Scientist: The surface our nanobody covers is a mostly helical patch, with neighbouring loops, on a bacterial antibiotic biosynthesis monooxygenase. The target sequence is: MKYGLQGSFIAVEGRGDKLASVLLEAAGLMQNAEGCLHYIVGQYEDDPDRIYIHEVWESKEHHDHSLNLEGVGELISMARPLIKDKPKSVSINILGGTGLD

The starting binder is: QVQLQESGGGLVQPGGSLRLSCAASGSTSSIALMGWYRQVPGKERELVATILRAGVTTFADSARGRFTISRGNAKNTVYLQMNNLKPEDTAVYYCWSESFTGIDDKTWGQGTQVTVSS

Predicted starting complex, target first:
């Protein structure tokens, strides 16, 4: 069963674009991460400081392993001061869907 | 260090168009985002448009639908295409950038004047 992670970040006021830029660099690193199927960054239309993340992995273990990839620690450190509140995220059992092949 | 140089400002009639350019030099690989602010005398600078390193663009409400921001290929140059200009768009336009590090470390160009007048 594929592992999903969905959440949102609320950026410090006026910092949503910068947080999105950092997270898009992370998405770039994940293009070659083992077991990464989707790594999607979005920005809410009604609140540019609210950033959406949706991830799909072959397993939770693949996701956890990706945190050790070169460059990920630096990106986390760059993102942390841009985030206003604790991120809200949930783990999801991915039951299937179009685009998961 | 990043240095920013604007060009392309000038006088234009209402309804006209201008294209502003901003050339970045120096430590350009550290740039997380670039964009344009504008300032009317006696007021604070206001954001006009942003382009992220990945190429995603955002706009202030006043610019949406009339302005386009783009990045030149491999030259660290950002363009602001301004169409259907109105007298209210008269301002000094500043290119700005921020690096990936820090919270609020804007780098500014010297500014280029845009005047929309009959």
């Amino acid at each position: 069963m594929k592992y999903g992670l969905q959440g949102s970040f609320i950026a410090v006021e006026g910092r949503g674009d910068k947080l999105a830029s950092v997270l898009l660099e992370a998405a770039g690193l994940m293009q070659n991460a083992e077991g990464c199927l989707h790594y999607i960054v979005g920005q809410y239309e009604d609140d540019p400081d609210r950033i959406y993340i949706h991830e799909v992995w072959e397993s939770k273990e693949h996701h956890d392993h990706s945190l050790n990839l070169e460059g990920v620690g630096e990106l986390i450190s760059m993102a942390r001061p841009l985030i206003k509140d604790k991120p809200k995220s949930v783990s999801i059992n991915i039951l299937g869907g179009t685009g998961l092949d | 260090q990043v240095q920013l140089q604007e060009s392309g400002g000038g006088l234009v009639q209402p309804g006209g168009s201008l294209r502003l350019s901003c050339a970045a030099s120096g430590s350009t690989s550290s740039i997380a985002l670039m964009g344009w602010y504008r300032q009317v005398p006696g007021k604070e600078r206001e954001l006009v448009a942003t382009i992220l390193r990945a190429g995603v663009t955002t706009f202030a409400d006043s610019a949406r639908g009339r302005f386009t921001i783009s990045r030149g290929n491999a030259k660290n140059t950002v363009y602001l295409q301004m169409n259907n200009l109105k007298p209210e768009d008269t301002a000094v336009y500043y290119c700005w950038s921020e690096s990936f590090t820090g919270i609020d470390d804007k780098t500014w160009g010297q500014g280029t004047q845009v005047t929309v007048s009959s």

Numbering runs sequentially along each chain, with no antibody scheme. How do the two meet?

Colleague: The binder's CDR1 and CDR2 loops lie along the target helix from D17 to E25, while CDR3 reaches target R15, K18 and M78. Every structure and outcome here is a computed prediction, not a measurement. Each step alters the baseline, the best binder so far.

Scientist: How does predicted affinity change with R53->K + S99->T?

Colleague: It rises sharply, and both substitutions enter the baseline. In CDR2, K53 keeps arginine's packing and salt bridge with target E25. In CDR3, T99 keeps the backbone hydrogen bond to target K18. Threonine's branching might steady the loop, but the unchanged contacts don't explain the gain.

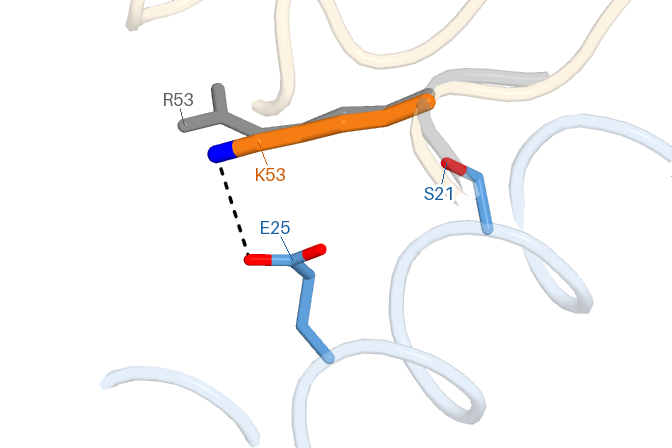
R53->K beside target S21 and E25, with the old side chain gray, the new one orange and target residues blue. Here and below, any dashes link polar atoms that lie close in one sampled model; the description keeps to bonds found in a majority of the models.

Scientist: Is the interaction likely to be reinforced by L33->T + D105->S?

Colleague: No, likely badly undermined, with no reliable binding arrangement. In the baseline, CDR1's L33 rests against target D17 and K18, and CDR3's D105 pairs with that lysine's charge. Smaller, neutral replacements plausibly weaken both kinds of support.

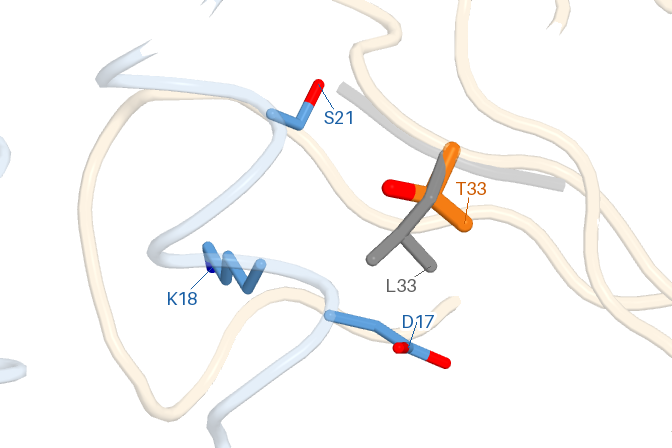
L33->T overlaid on the baseline pose, near target D17, K18 and S21.

Scientist: Tighter or looser after A32->G + D104->Y?

Colleague: Much looser, by prediction, and the binder's placement becomes uncertain. Its A32 makes a backbone hydrogen bond to target S21, which flexible glycine might destabilize. Its D104 only grazes target R15 and K18, though tyrosine removes a negative charge near them.

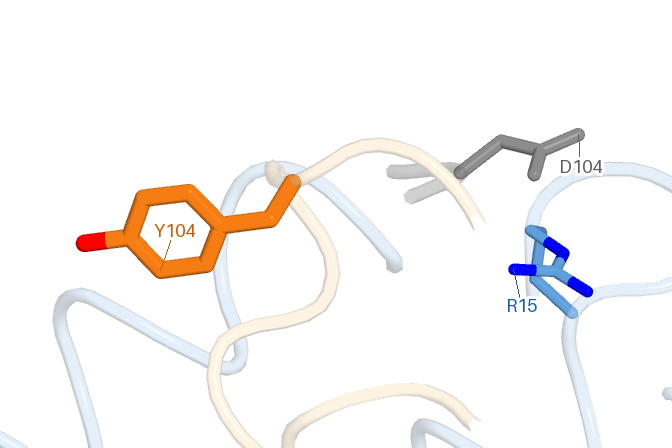
D104->Y overlaid on the baseline pose, near target R15.

Scientist: What happens to predicted affinity with T58->K + I103->V?

Colleague: It rises, and both are kept. In CDR2, T58 offers target D17 a hydrogen bond; the longer, positive lysine packs against D17, forms a salt bridge with it and hydrogen-bonds to target Q43. CDR3's V103 retains isoleucine's contacts with target R15 and P81. Lysine looks the likelier contributor, though it isn't tested alone.

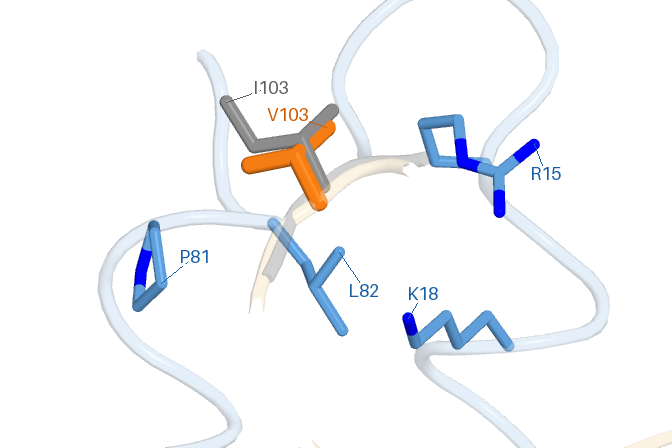
I103->V among target R15, K18, P81 and L82.

Scientist: Would T50->Q + E98->L reinforce the interaction?

Colleague: No, it is likely much weakened, and no dependable pose emerges. CDR2's T50 only brushes target D17 in this baseline, but CDR3's E98 forms salt bridges with target R15 and K18. Leucine cannot answer those charges.

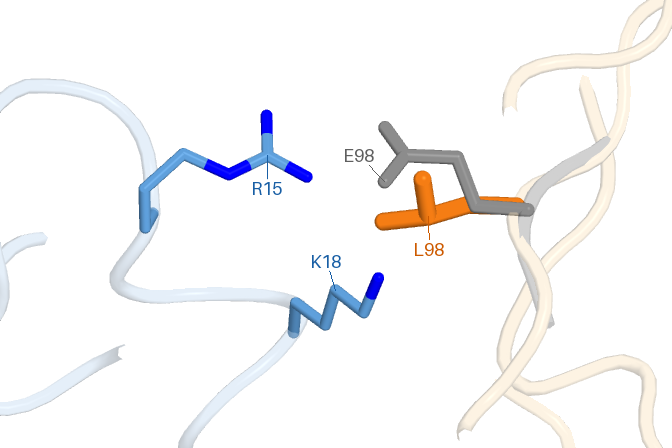
E98->L overlaid on the baseline pose, near target R15 and K18.

Scientist: Tighter or looser with T50->G + E98->D?

Colleague: Predicted to be much looser. The binder's D98 still pairs with target K18 but loses R15, suggesting that reach matters as well as charge. Its G50 makes no lasting contact, and its L33 comes away from target D17.

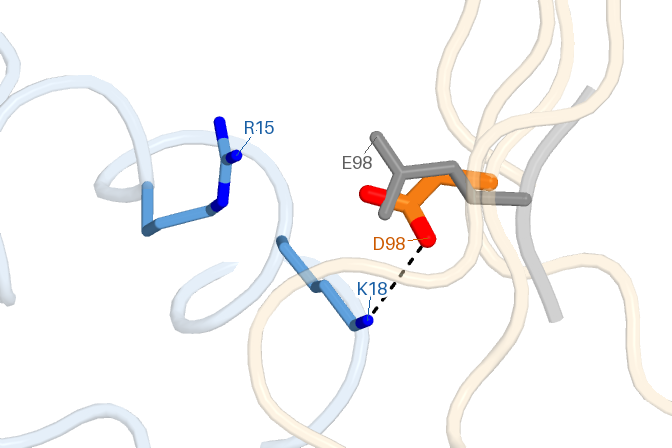
E98->D beside target R15 and K18.

Scientist: Describe the change in predicted affinity from A32->T + L33->G.

Colleague: It falls steeply, leaving no trustworthy pose. Glycine removes the CDR1 side chain that covers target D17 and K18, while threonine may crowd the backbone bond to target S21.

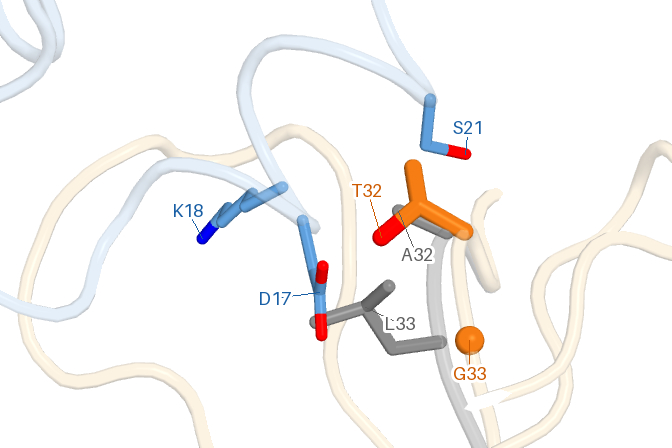
A32->T + L33->G overlaid on the baseline pose, near target D17, K18 and S21.

Scientist: Is L33->M + F100->L likely to strengthen the interaction?

Colleague: No, likely to weaken it greatly. Methionine preserves leucine's contacts with target D17 and K18. In CDR3, the F100 ring spans target S21, V22, E25 and M78, whereas leucine reaches only V22 and E25. Binder T101 picks up M78, but binder L52 loses target A20 and S21. Poorer coverage is a plausible cause.

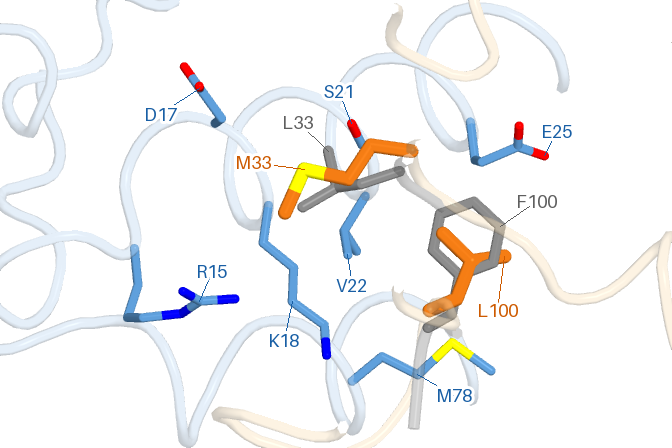
F100->L + L33->M with target R15, D17, K18, S21, V22, E25 and M78.

Scientist: Tighter or looser after L33->P + V56->L?

Colleague: Far looser in the prediction, without a credible arrangement. Proline may distort CDR1 where leucine meets target D17 and K18. CDR2's V56 just skims target L24, so leucine's effect there is unclear.

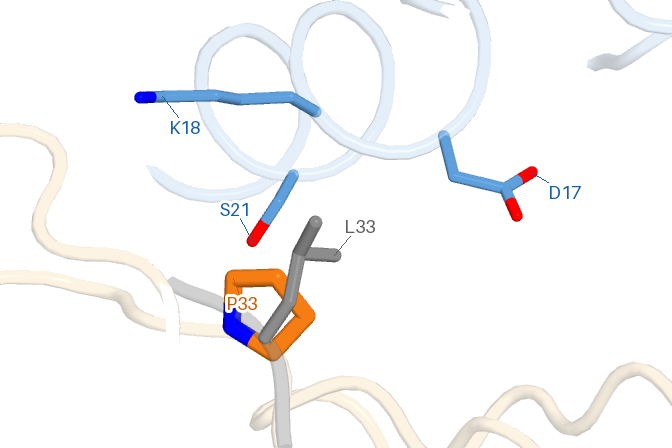
L33->P overlaid on the baseline pose, near target D17, K18 and S21.

Scientist: How does predicted affinity respond to L33->R + F100->Y?

Colleague: It drops sharply, and the pose is uncertain. Arginine could pair with target D17, but also brings positive charge near target K18. Tyrosine adds a hydroxyl to the ring lying against target V22 and M78. Either might be responsible.

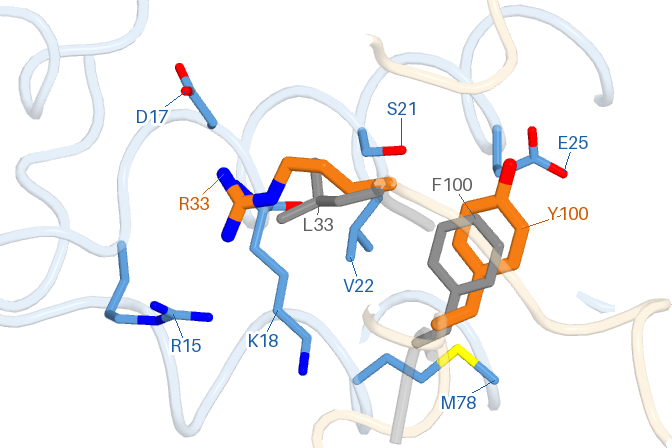
F100->Y + L33->R overlaid on the baseline pose, near target R15, D17, K18, S21, V22, E25 and M78.

Scientist: Is the interaction likely to be reinforced by S30->Q + L52->M?

Colleague: Yes, likely reinforced, and both join the baseline. CDR2's M52 keeps leucine's packing on target A20 and S21 and also reaches D17, perhaps because a flexible chain follows the helix better. CDR1's Q30 grazes target M78, where serine has no steady contact.

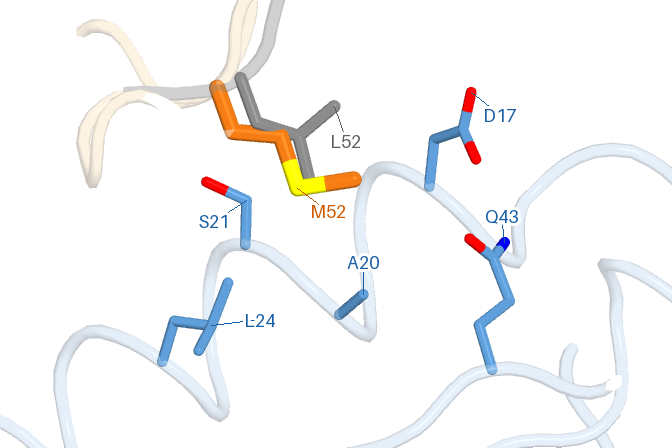
L52->M among target D17, A20, S21, L24 and Q43.

Scientist: Tighter or looser with M52->G + D104->F?

Colleague: Expected to be much looser, with no convincing placement. Glycine strips away the packing on target D17, A20 and S21, and phenylalanine replaces an acid near the positive target R15 and K18.

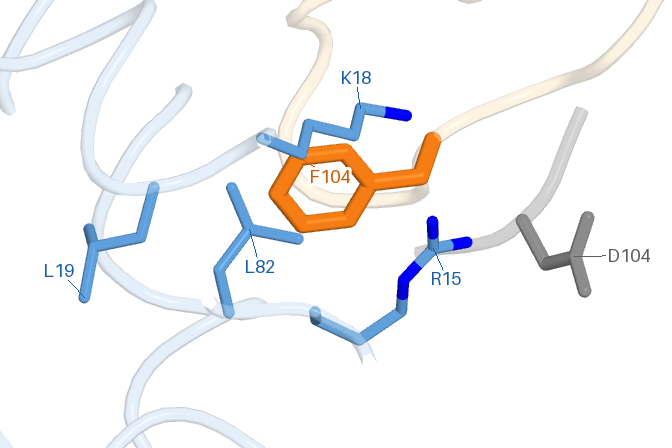
D104->F overlaid on the baseline pose, near target R15, K18, L19 and L82.

Scientist: What do F100->N + K106->L do to predicted affinity?

Colleague: It falls a long way. Small, polar N100 retains only target M78. Binder K53 gains a backbone bond to target S21, but binder T101 loses its bond to target K18, and binder V103 leaves target P81. CDR3's L106 removes a like charge near target R15 and makes no stable contact; any relief seems outweighed.

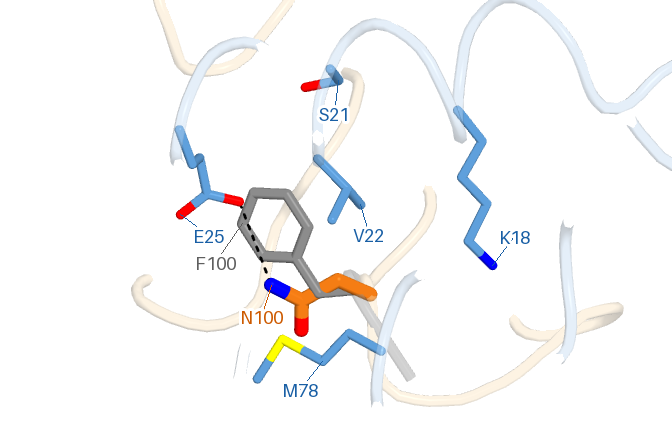
F100->N with target K18, S21, V22, E25 and M78.

Scientist: Would T50->I + A54->L strengthen the interaction?

Colleague: No, likely to undermine it severely. Yet I50 now packs against target D17, and CDR2's L54 extends alanine's contact with target L24 to E25. The contacts don't explain this, though greasy bulk beside acids may be costly.

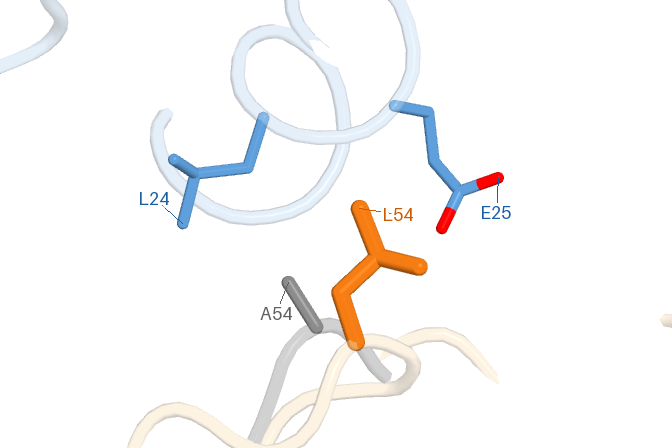
A54->L beside target L24 and E25.

Scientist: Tighter or looser after T50->S + V103->Y?

Colleague: Looser, as modelled. Binder S50, like threonine, only brushes target D17. Binder Y103 keeps valine's contacts and adds target L82, but binder T101 loses its backbone bond to target K18. The ring may displace the loop.

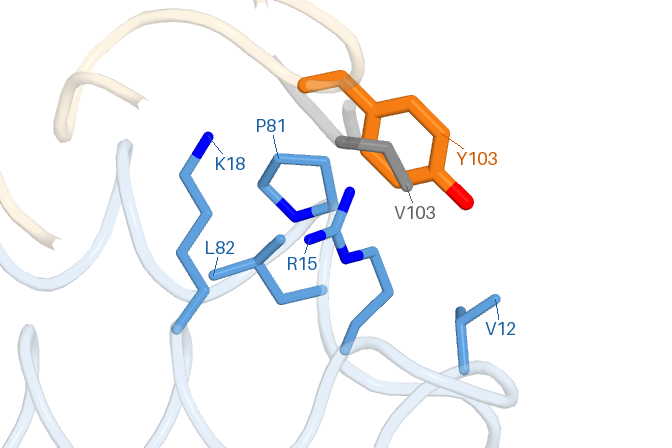
V103->Y among target V12, R15, K18, P81 and L82.

Scientist: Describe the change in predicted affinity with K58->T + F100->L.

Colleague: It falls heavily. Threonine restores the hydrogen bond to target D17 but gives up the salt bridge, the packing and the link to target Q43. Leucine touches target V22 and M78 but misses S21 and E25, again covering less than phenylalanine.

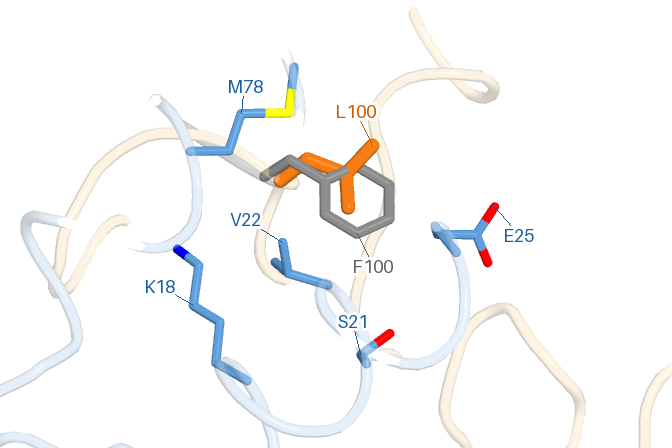
F100->L with target K18, S21, V22, E25 and M78.

Scientist: Is the interaction likely to be reinforced by K53->G + T101->S?

Colleague: No, likely much undermined. Glycine forfeits the salt bridge to target E25, while S101 keeps the backbone bond to target K18. Contacts reshuffle: binder G53 and A54 gain backbone bonds to target S21 and E25, binder G102 switches from target K18 to R15, and binder K58 and V103 lose some packing. The new bonds apparently don't compensate.

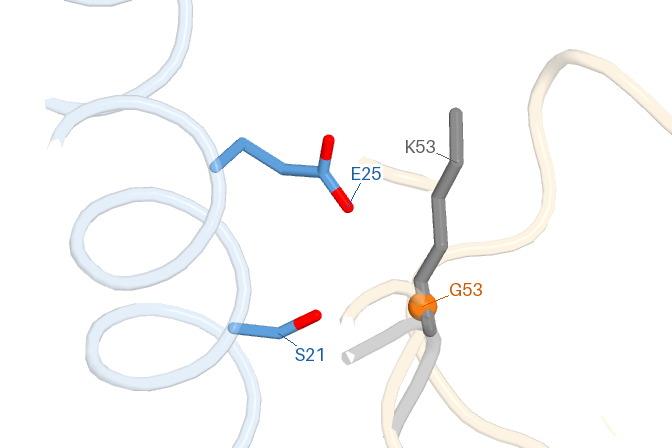
K53->G beside target S21 and E25.

Scientist: Which design comes out best overall?

Colleague: The one carrying S30->Q + L52->M + R53->K + T58->K + S99->T + I103->V. It has a confidently modelled interface and is predicted to bind far better than the start. Its sequence is: QVQLQESGGGLVQPGGSLRLSCAASGSTSQIALMGWYRQVPGKERELVATIMKAGVTKFADSARGRFTISRGNAKNTVYLQMNNLKPEDTAVYYCWSETFTGVDDKTWGQGTQVTVSS

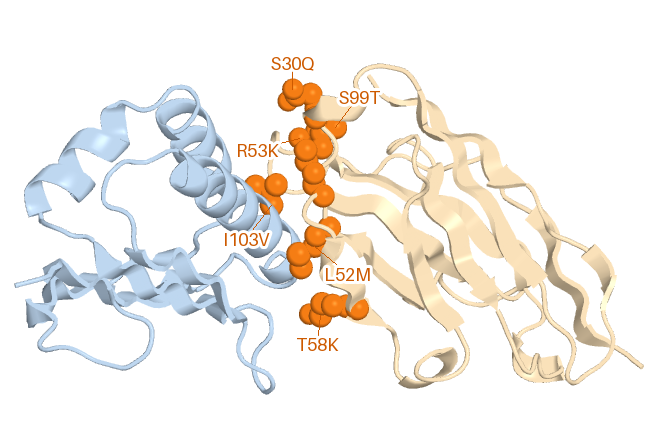
The final complex, with the target pale blue, the binder pale orange and side chains that differ from the start as orange spheres.

Scientist: So what does this target want from a binder?

Colleague: The predictions favor matched charges around a closely packed helix. On the binder, that means lysines at 53 and 58 for target E25 and D17, and acidic E98 and D105 for the basic patch of target R15 and K18. CDR3's backbone bonds to that patch should stay intact. For packing, they favor binder L33 over target D17 and K18, M52 along A20 and S21, and the F100 ring across V22 and M78, with compact side chains at binder 32, 54 and 103.

They argue against shortening or neutralizing the binder's acids, putting aromatics at 104, placing glycine at packing positions, replacing L33, T50 or F100, and adding bulk merely to gain contacts. Because the substitutions come in pairs, each single-position preference remains an inference.